# Designing a nanobody against a Chloroflexota response regulator

The target is a response regulator transcription factor from Chloroflexota, possibly just one domain of it.

Target sequence: MRRRRDRDPVDQLSPREVDVLTALARGRANKEIDQDLSIGEETVKTHVSNILSKLHLANRTQAAIYGLQQRLVPLDDALE

Starting nanobody, numbered sequentially along its chain: EVQLVESGGGLVQAGGSLRLSCVASGISLRNKILAWYRQPPGNERDWVATIFDKEANYADSVKGRFTVSRDNAKNTLYLQMNSLEPEDTATYYCWDLSNRIWGQGTLVTVSS

Predicted starting complex, target first:
């Protein structure tokens, strides 16, 4: 069942977790992420916690830095 | 060409210490999110420690015994391993999460 996940920890993120990580990279607060994704602030907190656990990061600032380093923000969407 | 090269592995008696190094070439380790992983024989690769700048976090199994650090001037990531036990036997890999690059690994064998 699991074949490639152990080689690259980033592959363990779910699609929703990637969406949340992208919003973190844009500097969005949990309320803004909720507004963008319509999932509730407590669910946003859960996704942030899961991202930190899966990537072994200490806090959301490190997750935001990681997202910027991965260039998760598309050029056309970054025109804000 | 970007490479991460681990060294410092070897055979050590239980209770002993080793210091592993991971030297980067072709890229600076400054401002990178860096980690150590280990792969025990016949098992999956397990997370050991992560560091960004001066902030580190550790797997529960090594907390208090292992210390991760970095020296930006030498472009090197370190893992100080104390109070080693046979269960620490593994190939140790450095991981640059920011660039998603693995090192080649260095074998640590802890004997009783």
């Amino acid at each position: 069942m699991r074949r490639r996940r152990d080689r690259d920890p980033v592959d363990q993120l779910s699609p929703r977790e990637v969406d949340v990580l992208t919003a973190l990279a844009r500097g969005r607060a949990n309320k803004e992420i909720d507004q963008d994704l319509s999932i509730g602030e407590e669910t946003v907190k859960t996704h942030v916690s899961n991202i930190l656990s899966k990537l072994h990061l200490a806090n959301r600032t490190q997750a935001a830095i990681y997202g910027l380093q991965q260039r998760l923000v598309p050029l056309d969407d970054a025109l804000e | 060409e970007v490479q991460l090269v681990e060294s410092g592995g070897g055979l050590v008696q239980a209770g002993g210490s080793l210091r592993l190094s991971c030297v980067a070439s072709g890229i600076s380790l400054r401002n990178k999110i860096l980690a150590w992983y280990r792969q025990p024989p016949g098992n999956e690769r397990d997370w050991v420690a992560t560091i960004f700048d001066k902030e580190a976090n550790y797997a529960d199994s090594v907390k208090g015994r292992f210390t991760v650090s970095r020296d930006n001037a030498k472009n090197t990531l370190y893992l100080q391993m104390n109070s080693l036990e046979p269960e620490d036997t593994a190939t140790y890999y450095c991981w640059d999460l920011s660039n998603r690059i693995w090192g080649q690994g260095t074998l640590v064998t802890v004997s009783s």

All structures and outcomes here are computed predictions, and none is an experimental measurement.

## 1. F52Y/R100Y

The binder's Phe52, in CDR2, rests against the target's Gln62 and Ile65. Its Arg100, in CDR3, forms salt bridges with Asp8 and Asp11 and touches Val10. Might F52Y/R100Y make this a weaker binder?

Yes, far weaker by prediction, with no reliable placement on the target. Losing the positive charge or adding a hydroxyl near Ile65 could be responsible. The starting design stays.

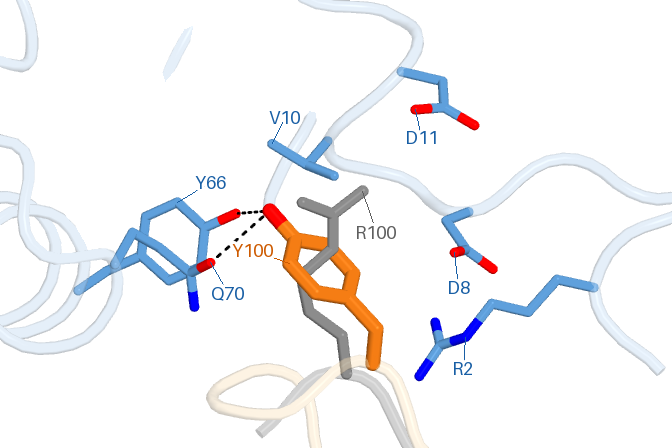
R100Y near the target's Asp8, Val10 and Asp11, with the old side chain gray, the new one orange and target residues blue. In every panel, a dashed line is a polar contact in that particular model; the text follows the consensus of the predictions, so the two can differ.

## 2. F52L/S98K

Ser98, in the binder's CDR3, hydrogen-bonds to the target's Gln69 and, through its backbone, to Gln70. This mutant replaces it along with the Phe52 ring. Is F52L/S98K good or bad for binding?

Very bad, the model predicts, and no trustworthy complex emerges. Leucine may cover Ile65 less well, or lysine may be too long for serine's place.

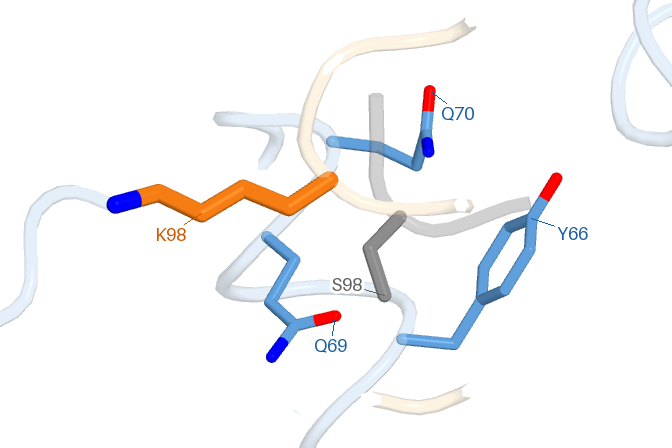
S98K beside the target's Tyr66, Gln69 and Gln70.

## 3. T50Q/S98T

The binder's Thr50, in CDR2, hydrogen-bonds to the backbone of His56 in a target loop, while Ser98 meets Gln69 and Gln70. Would ordering T50Q/S98T give us a better binder?

Yes, a better one is predicted. The longer Gln50 bonds to the backbones of both Leu55 and His56 and lies against His56. Thr98 keeps serine's bonds and adds packing with Gln69. Either could explain the gain, and both enter the best design so far.

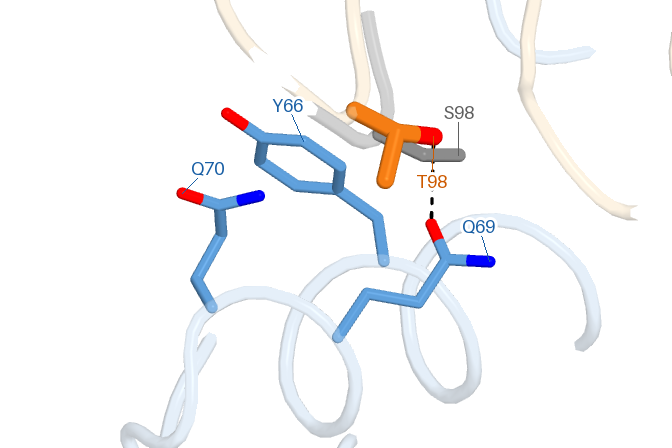
S98T with the target's Tyr66, Gln69 and Gln70.

## 4. Q50Y

The binder's new Gln50 holds the target backbone at Leu55 and His56. Could Q50Y weaken binding?

Yes, the predicted loss is large, and the mutant finds no convincing position. A rigid, bulky ring probably cannot fit where a flexible amide reaches the backbone.

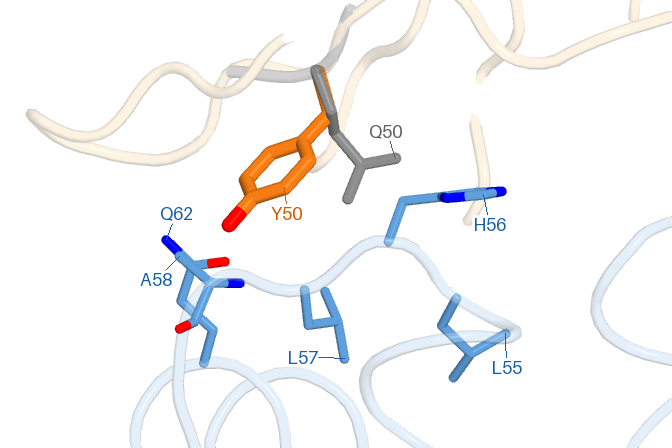
Q50Y laid onto the earlier design's pose, near the target's Leu55, His56 and Leu57.

## 5. T98N

The binder's Thr98 bonds to the target's Gln69 but reaches Gln70 only through its backbone. Is T98N good or bad for binding?

Good, in the prediction. Asn98 keeps the backbone bond and uses its side chain to engage both glutamines, likely because an amide can donate and accept hydrogen bonds. The binder's Leu97 also gains a backbone bond to Tyr66, though its Glu55 loses a bond to Asn59. T98N joins the best design so far.

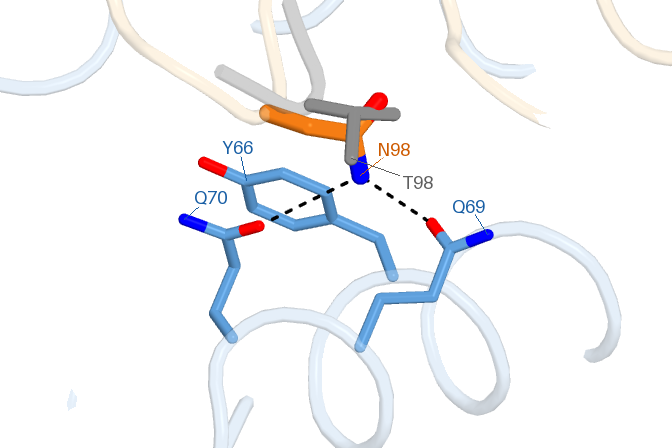
T98N alongside the target's Tyr66, Gln69 and Gln70.

## 6. F52S

The binder's Phe52 covers Gln62 and Ile65 on a target helix. Would F52S give us a better binder than we have now?

No, the model expects a worse one. Ser52 still touches Gln62 but no longer reaches Ile65, which suggests that covering this hydrophobic side chain matters.

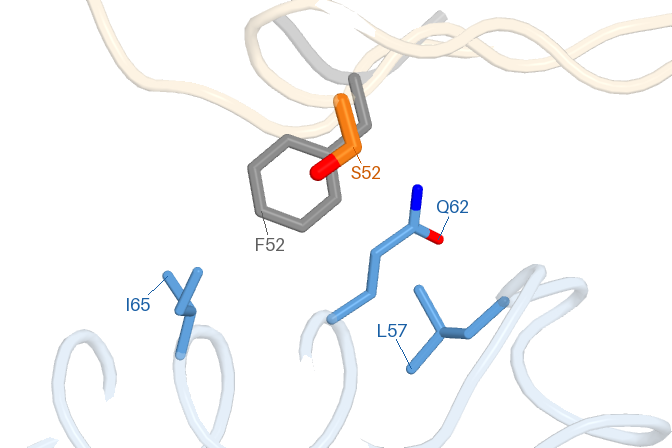
F52S near the target's Leu57, Gln62 and Ile65.

## 7. L97F

Leu97, in the binder's CDR3, sits against the target's Leu55 and Tyr66, with a backbone bond to Tyr66. Might L97F make the binder weaker?

Yes, much weaker as modelled. Phe97 keeps Leu55 and the backbone bond, but trades packing with Tyr66 for Pro9 and Val10. Next door, Asn98 loses its side-chain bond to Gln70. The larger ring seems to unsettle the loop's fit.

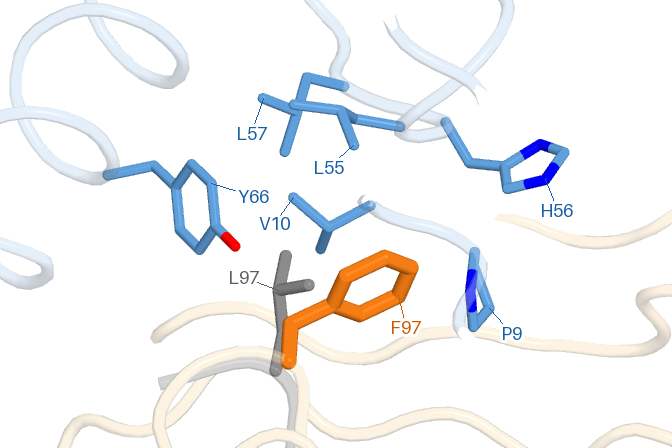
L97F among the target's Pro9, Val10, Leu55 and Tyr66.

## 8. N31H

Asn31, in the binder's CDR1, hydrogen-bonds through its backbone to the target's Gln69. Is N31H good or bad for binding?

Neither, according to the prediction. His31 makes the same bond, as a backbone contact should allow, although the binder's framework Tyr37 loses touch with Pro9. The best design so far keeps Asn31.

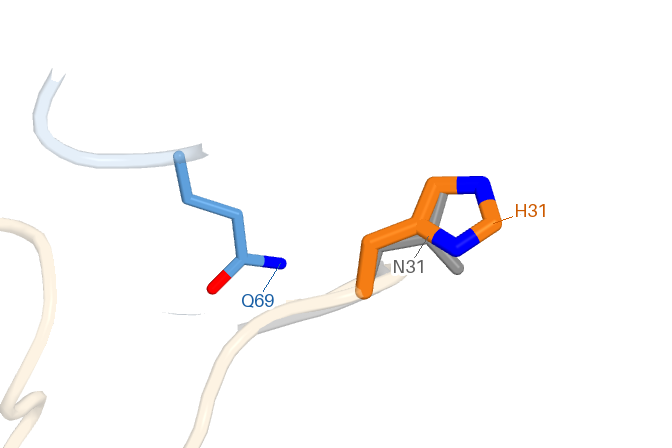
N31H next to the target's Gln69.

## 9. W95V/N98F

Trp95, in the binder's CDR3, lies against the target's Asp8 and Pro9, and Asn98 bonds to Gln69 and Gln70. Would ordering W95V/N98F get us a better binder?

No, a far worse one is predicted, with no dependable binding arrangement. Valine gives up the flat face beside Pro9, and phenylalanine has no side-chain group to match asparagine's bonds. Their effects cannot be separated.

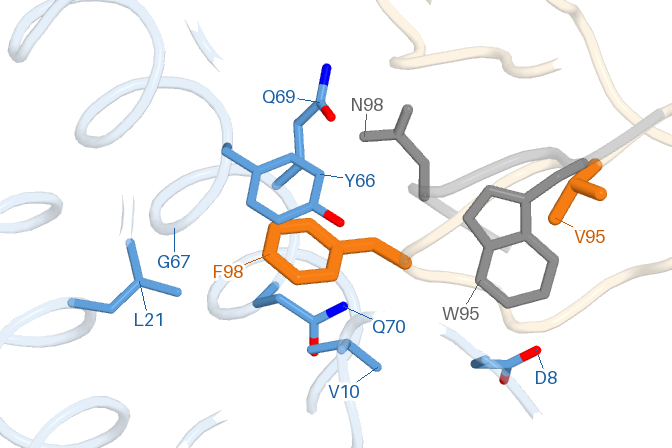
W95V/N98F with the target's Asp8, Val10, Tyr66, Gln69 and Gln70.

## 10. N98G/R100F

The binder's Asn98 engages the target's glutamine pair, and Arg100 pairs with Asp8 and Asp11. Could N98G/R100F leave us with a weaker binder?

Yes, far weaker in the model, which cannot place it with confidence. Neither new residue can reproduce those polar side-chain contacts, so both may contribute.

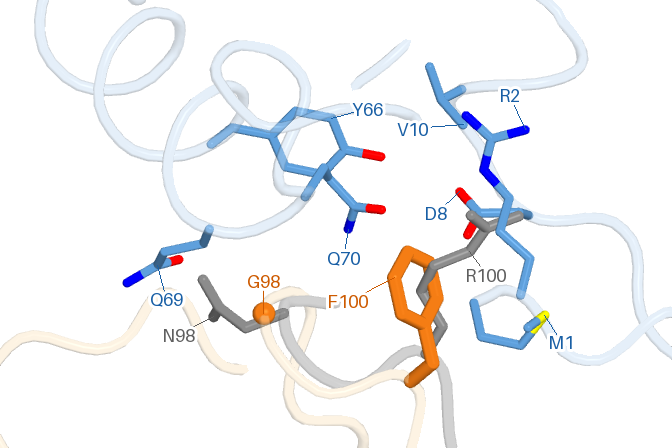
N98G/R100F near the target's Asp8, Val10, Gln69 and Gln70.

## 11. N98K

Here only the binder's Asn98, partner to the target's Gln69 and Gln70, changes. Is N98K good or bad for binding?

Very bad, by prediction. Lys98 merely leans on Gln69. The position's hydrogen bonds vanish, as does Leu97's backbone bond to Tyr66. Polarity alone seems insufficient, and the side chain probably needs to be short too.

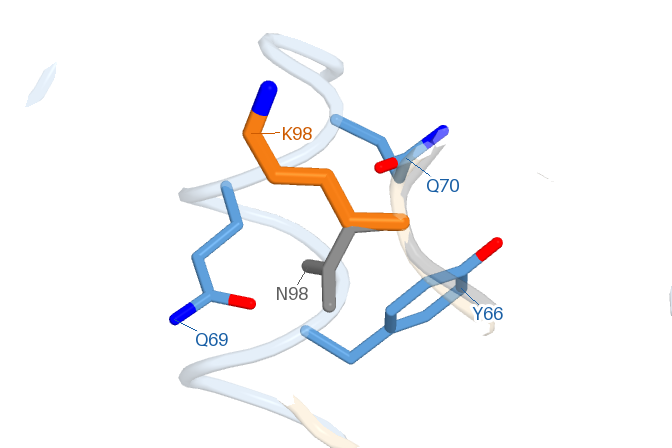
N98K beside the target's Tyr66, Gln69 and Gln70.

## 12. Q50T/W95I

The binder's Gln50 bonds to the target backbone at Leu55 and His56, while Trp95 covers Asp8 and Pro9. Would Q50T/W95I give us a better binder?

No, it is predicted to be much worse, and no credible complex forms. Threonine was compatible with a modelled complex in the starting design, so suspicion falls on losing the ring at 95, though this pair cannot establish that.

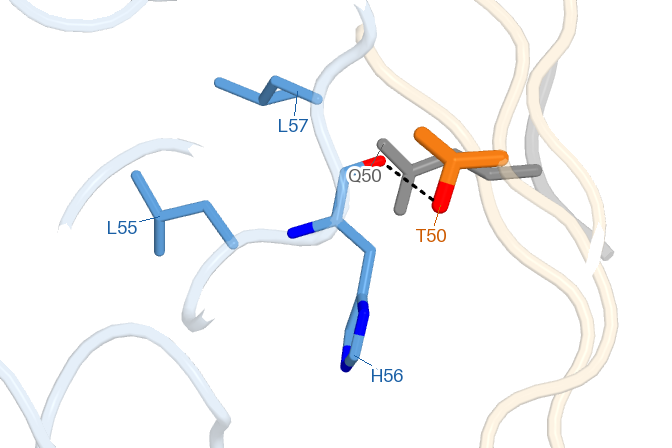
Q50T near the target's Leu55, His56 and Leu57.

## 13. N31S/N98I

The binder's Asn31 reaches the target's Gln69 by its backbone, and Asn98 bonds to both Gln69 and Gln70. Might N31S/N98I weaken binding?

Yes, weaker binding is expected. Ser31 preserves its bond. Ile98 nestles against Tyr66 and Gln69 and keeps the backbone bond to Gln70, but the side-chain bonds go, along with Leu97's backbone bond to Tyr66. That makes N98I the likelier cause, although it is not tested alone.

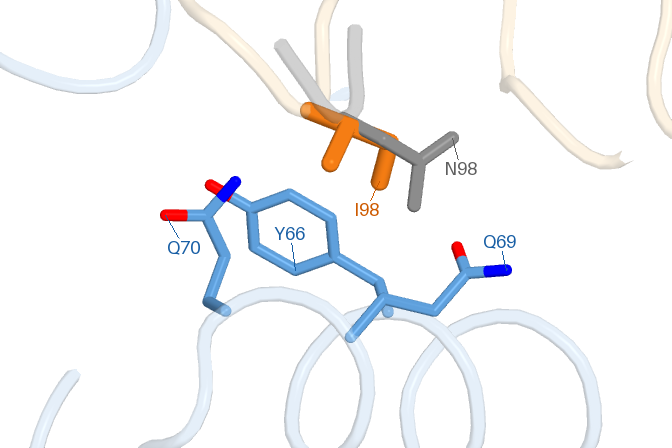
N98I with the target's Tyr66, Gln69 and Gln70.

## 14. L97I

The binder's Leu97 touches the target's Leu55 and Tyr66, and isoleucine is its isomer. Is L97I good or bad for binding?

Very bad, the model says. Ile97 still meets Tyr66 but loses Leu55, and its backbone bond moves to Gln70. Asn98 gains packing with Gln69 while losing its side-chain bond to Gln70. Branching closer to the backbone apparently spoils the fit, even at the same size.

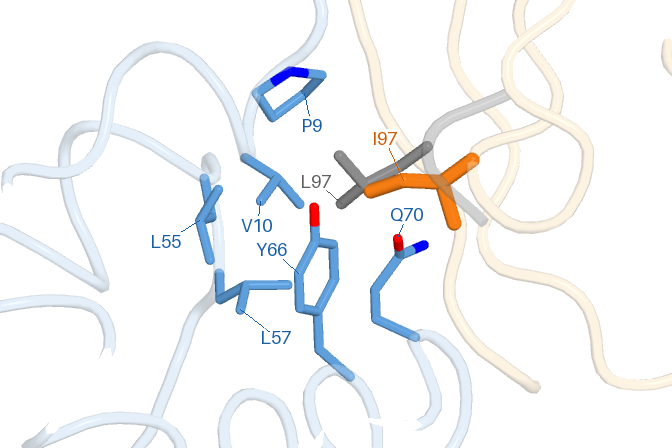
L97I amid the target's Leu55, Tyr66 and Gln70.

## 15. R100Y

The binder's Arg100 bridges to the target's Asp8 and Asp11 and touches Val10. Would ordering R100Y on its own give us a better binder?

No, a worse one is predicted. Tyr100 hydrogen-bonds to Tyr66, but the salt bridges disappear. Trp95 loses Asp8 and Pro9, and Leu97 loses its backbone bond. New framework contacts, Tyr37 with Val10 and Arg45 with Pro9, seem unable to compensate for the missing charge pairing.

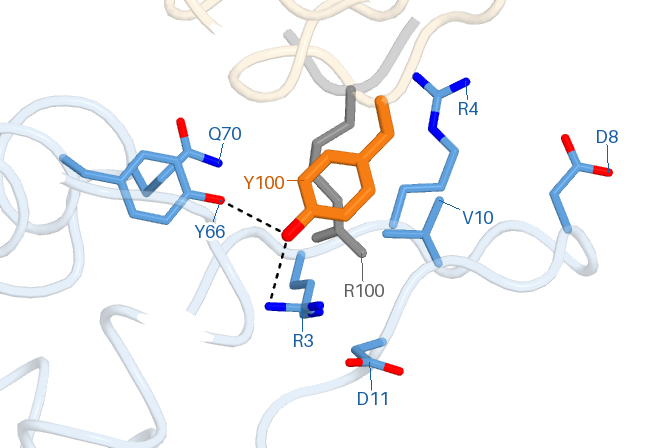
R100Y near the target's Asp8, Asp11 and Tyr66.

## 16. N31D/R100H

The binder's Asn31 makes a backbone bond to the target's Gln69, and Arg100 complements the acidic Asp8 and Asp11. Could N31D/R100H make a weaker binder?

Yes, weaker as computed. Asp31 retains its bond. His100 hydrogen-bonds to Asp8 and Gln70 and touches Asp8 and Val10, but forms no salt bridge. A shorter, mostly neutral side chain is probably a poor stand-in for arginine, though Asp31 may share the blame.

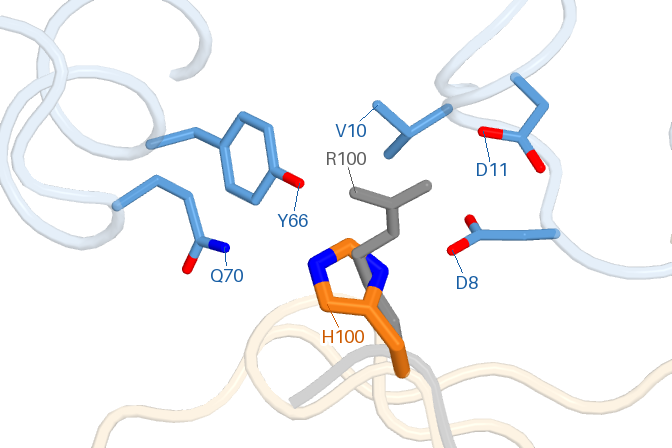
R100H among the target's Asp8, Val10, Asp11 and Gln70.

## 17. L97R

We return to the binder's Leu97, set against the target's Leu55 and Tyr66. Is L97R good or bad for binding?

Very bad, in the prediction. Arg97 touches both residues, but its backbone bond goes and the binder shifts. Trp95 slides from Pro9 to Val10, Asn98 loses its side-chain bond to Gln70, and Arg100 loses its salt bridge with Asp8. A long, charged side chain likely sits poorly in this hydrophobic spot.

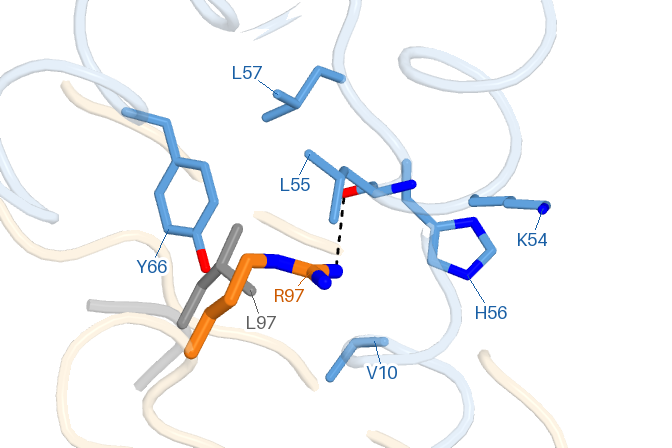
L97R near the target's Val10, Leu55 and Tyr66.

## 18. E55H

Glu55, in the binder's CDR2, hydrogen-bonds to the target's Gln62. Would E55H give us a better binder than we have now?

No, the model rates it about equivalent. His55 only grazes Gln62, so that bond appears to contribute little. The best design so far keeps Glu55.

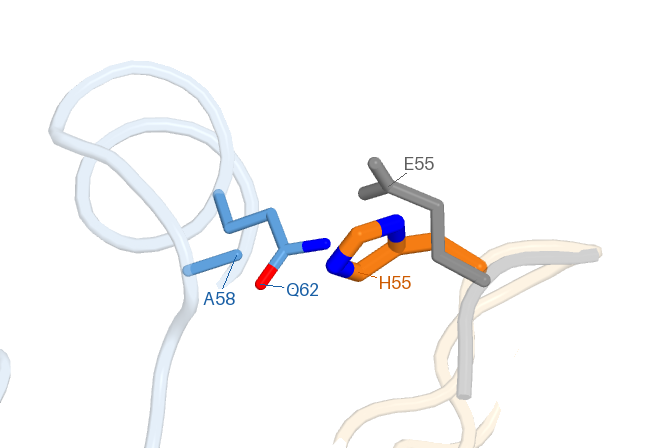
E55H beside the target's Ala58 and Gln62.

## 19. W95F

The binder's Trp95 presents its double ring to the target's Asp8 and Pro9. Might W95F make this a weaker binder?

Not weaker; it is predicted to be stronger. Phe95 keeps both contacts, and the binder's framework Trp102 now reaches Asp8, although Arg100 comes close to the like-charged Arg5 of the target. The smaller ring may preserve a flat face while letting its neighbours settle closer. W95F is kept.

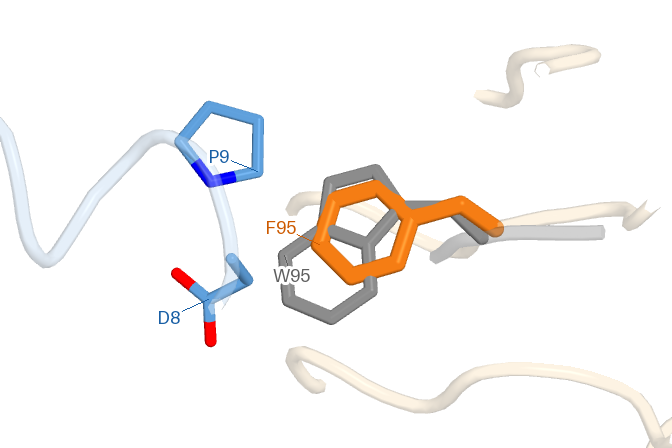
W95F with the target's Asp8 and Pro9.

## What this target wants from a binder

The best design overall carries T50Q/W95F/S98N relative to the start. It is predicted to bind far better, with a confidently modelled interface.

Final sequence: EVQLVESGGGLVQAGGSLRLSCVASGISLRNKILAWYRQPPGNERDWVAQIFDKEANYADSVKGRFTVSRDNAKNTLYLQMNSLEPEDTATYYCFDLNNRIWGQGTLVTVSS

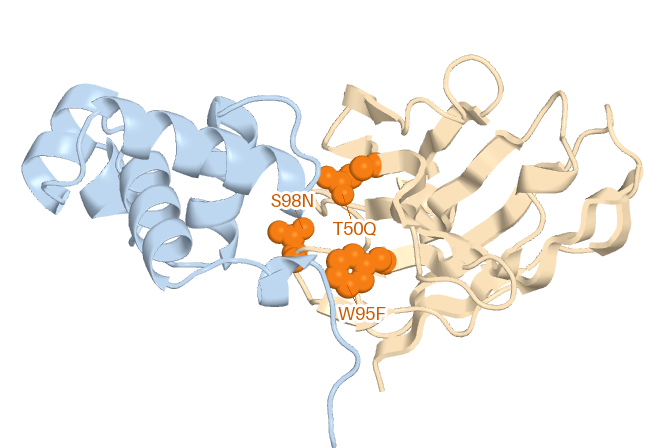
The final complex, with the target pale blue, the binder pale orange and the side chains that differ from the start as orange spheres.

The predictions favor a closely fitted CDR3. Binder position 95 does best with phenylalanine against the target's Asp8 and Pro9. Position 97 needs leucine's shape against Leu55 and Tyr66, since a ring, an isomer and a charged residue all fare far worse. Position 98 prefers a short hydrogen-bonding side chain, best of all asparagine, for Gln69 and Gln70. Position 100 suits arginine, which pairs with Asp8 and Asp11.

In CDR2, the predictions favor phenylalanine at 52 to cover the target's Gln62 and Ile65. Glutamine at 50 reaches the backbone of Leu55 and His56, though its gain comes in a paired substitution. The binder's Ile33, Tyr37, Trp47, Asn57 and Trp102 also touch the target but are never varied, while positions 31 and 55 each accept histidine with little predicted change.

Beyond leaving Leu97 alone, the predictions argue for avoiding tyrosine at 50, serine at 52, lysine at 98 and loss of the charge at 100. Aliphatic residues at 95 and hydrophobic ones at 98 also look unfavorable, though that evidence comes only from double mutants.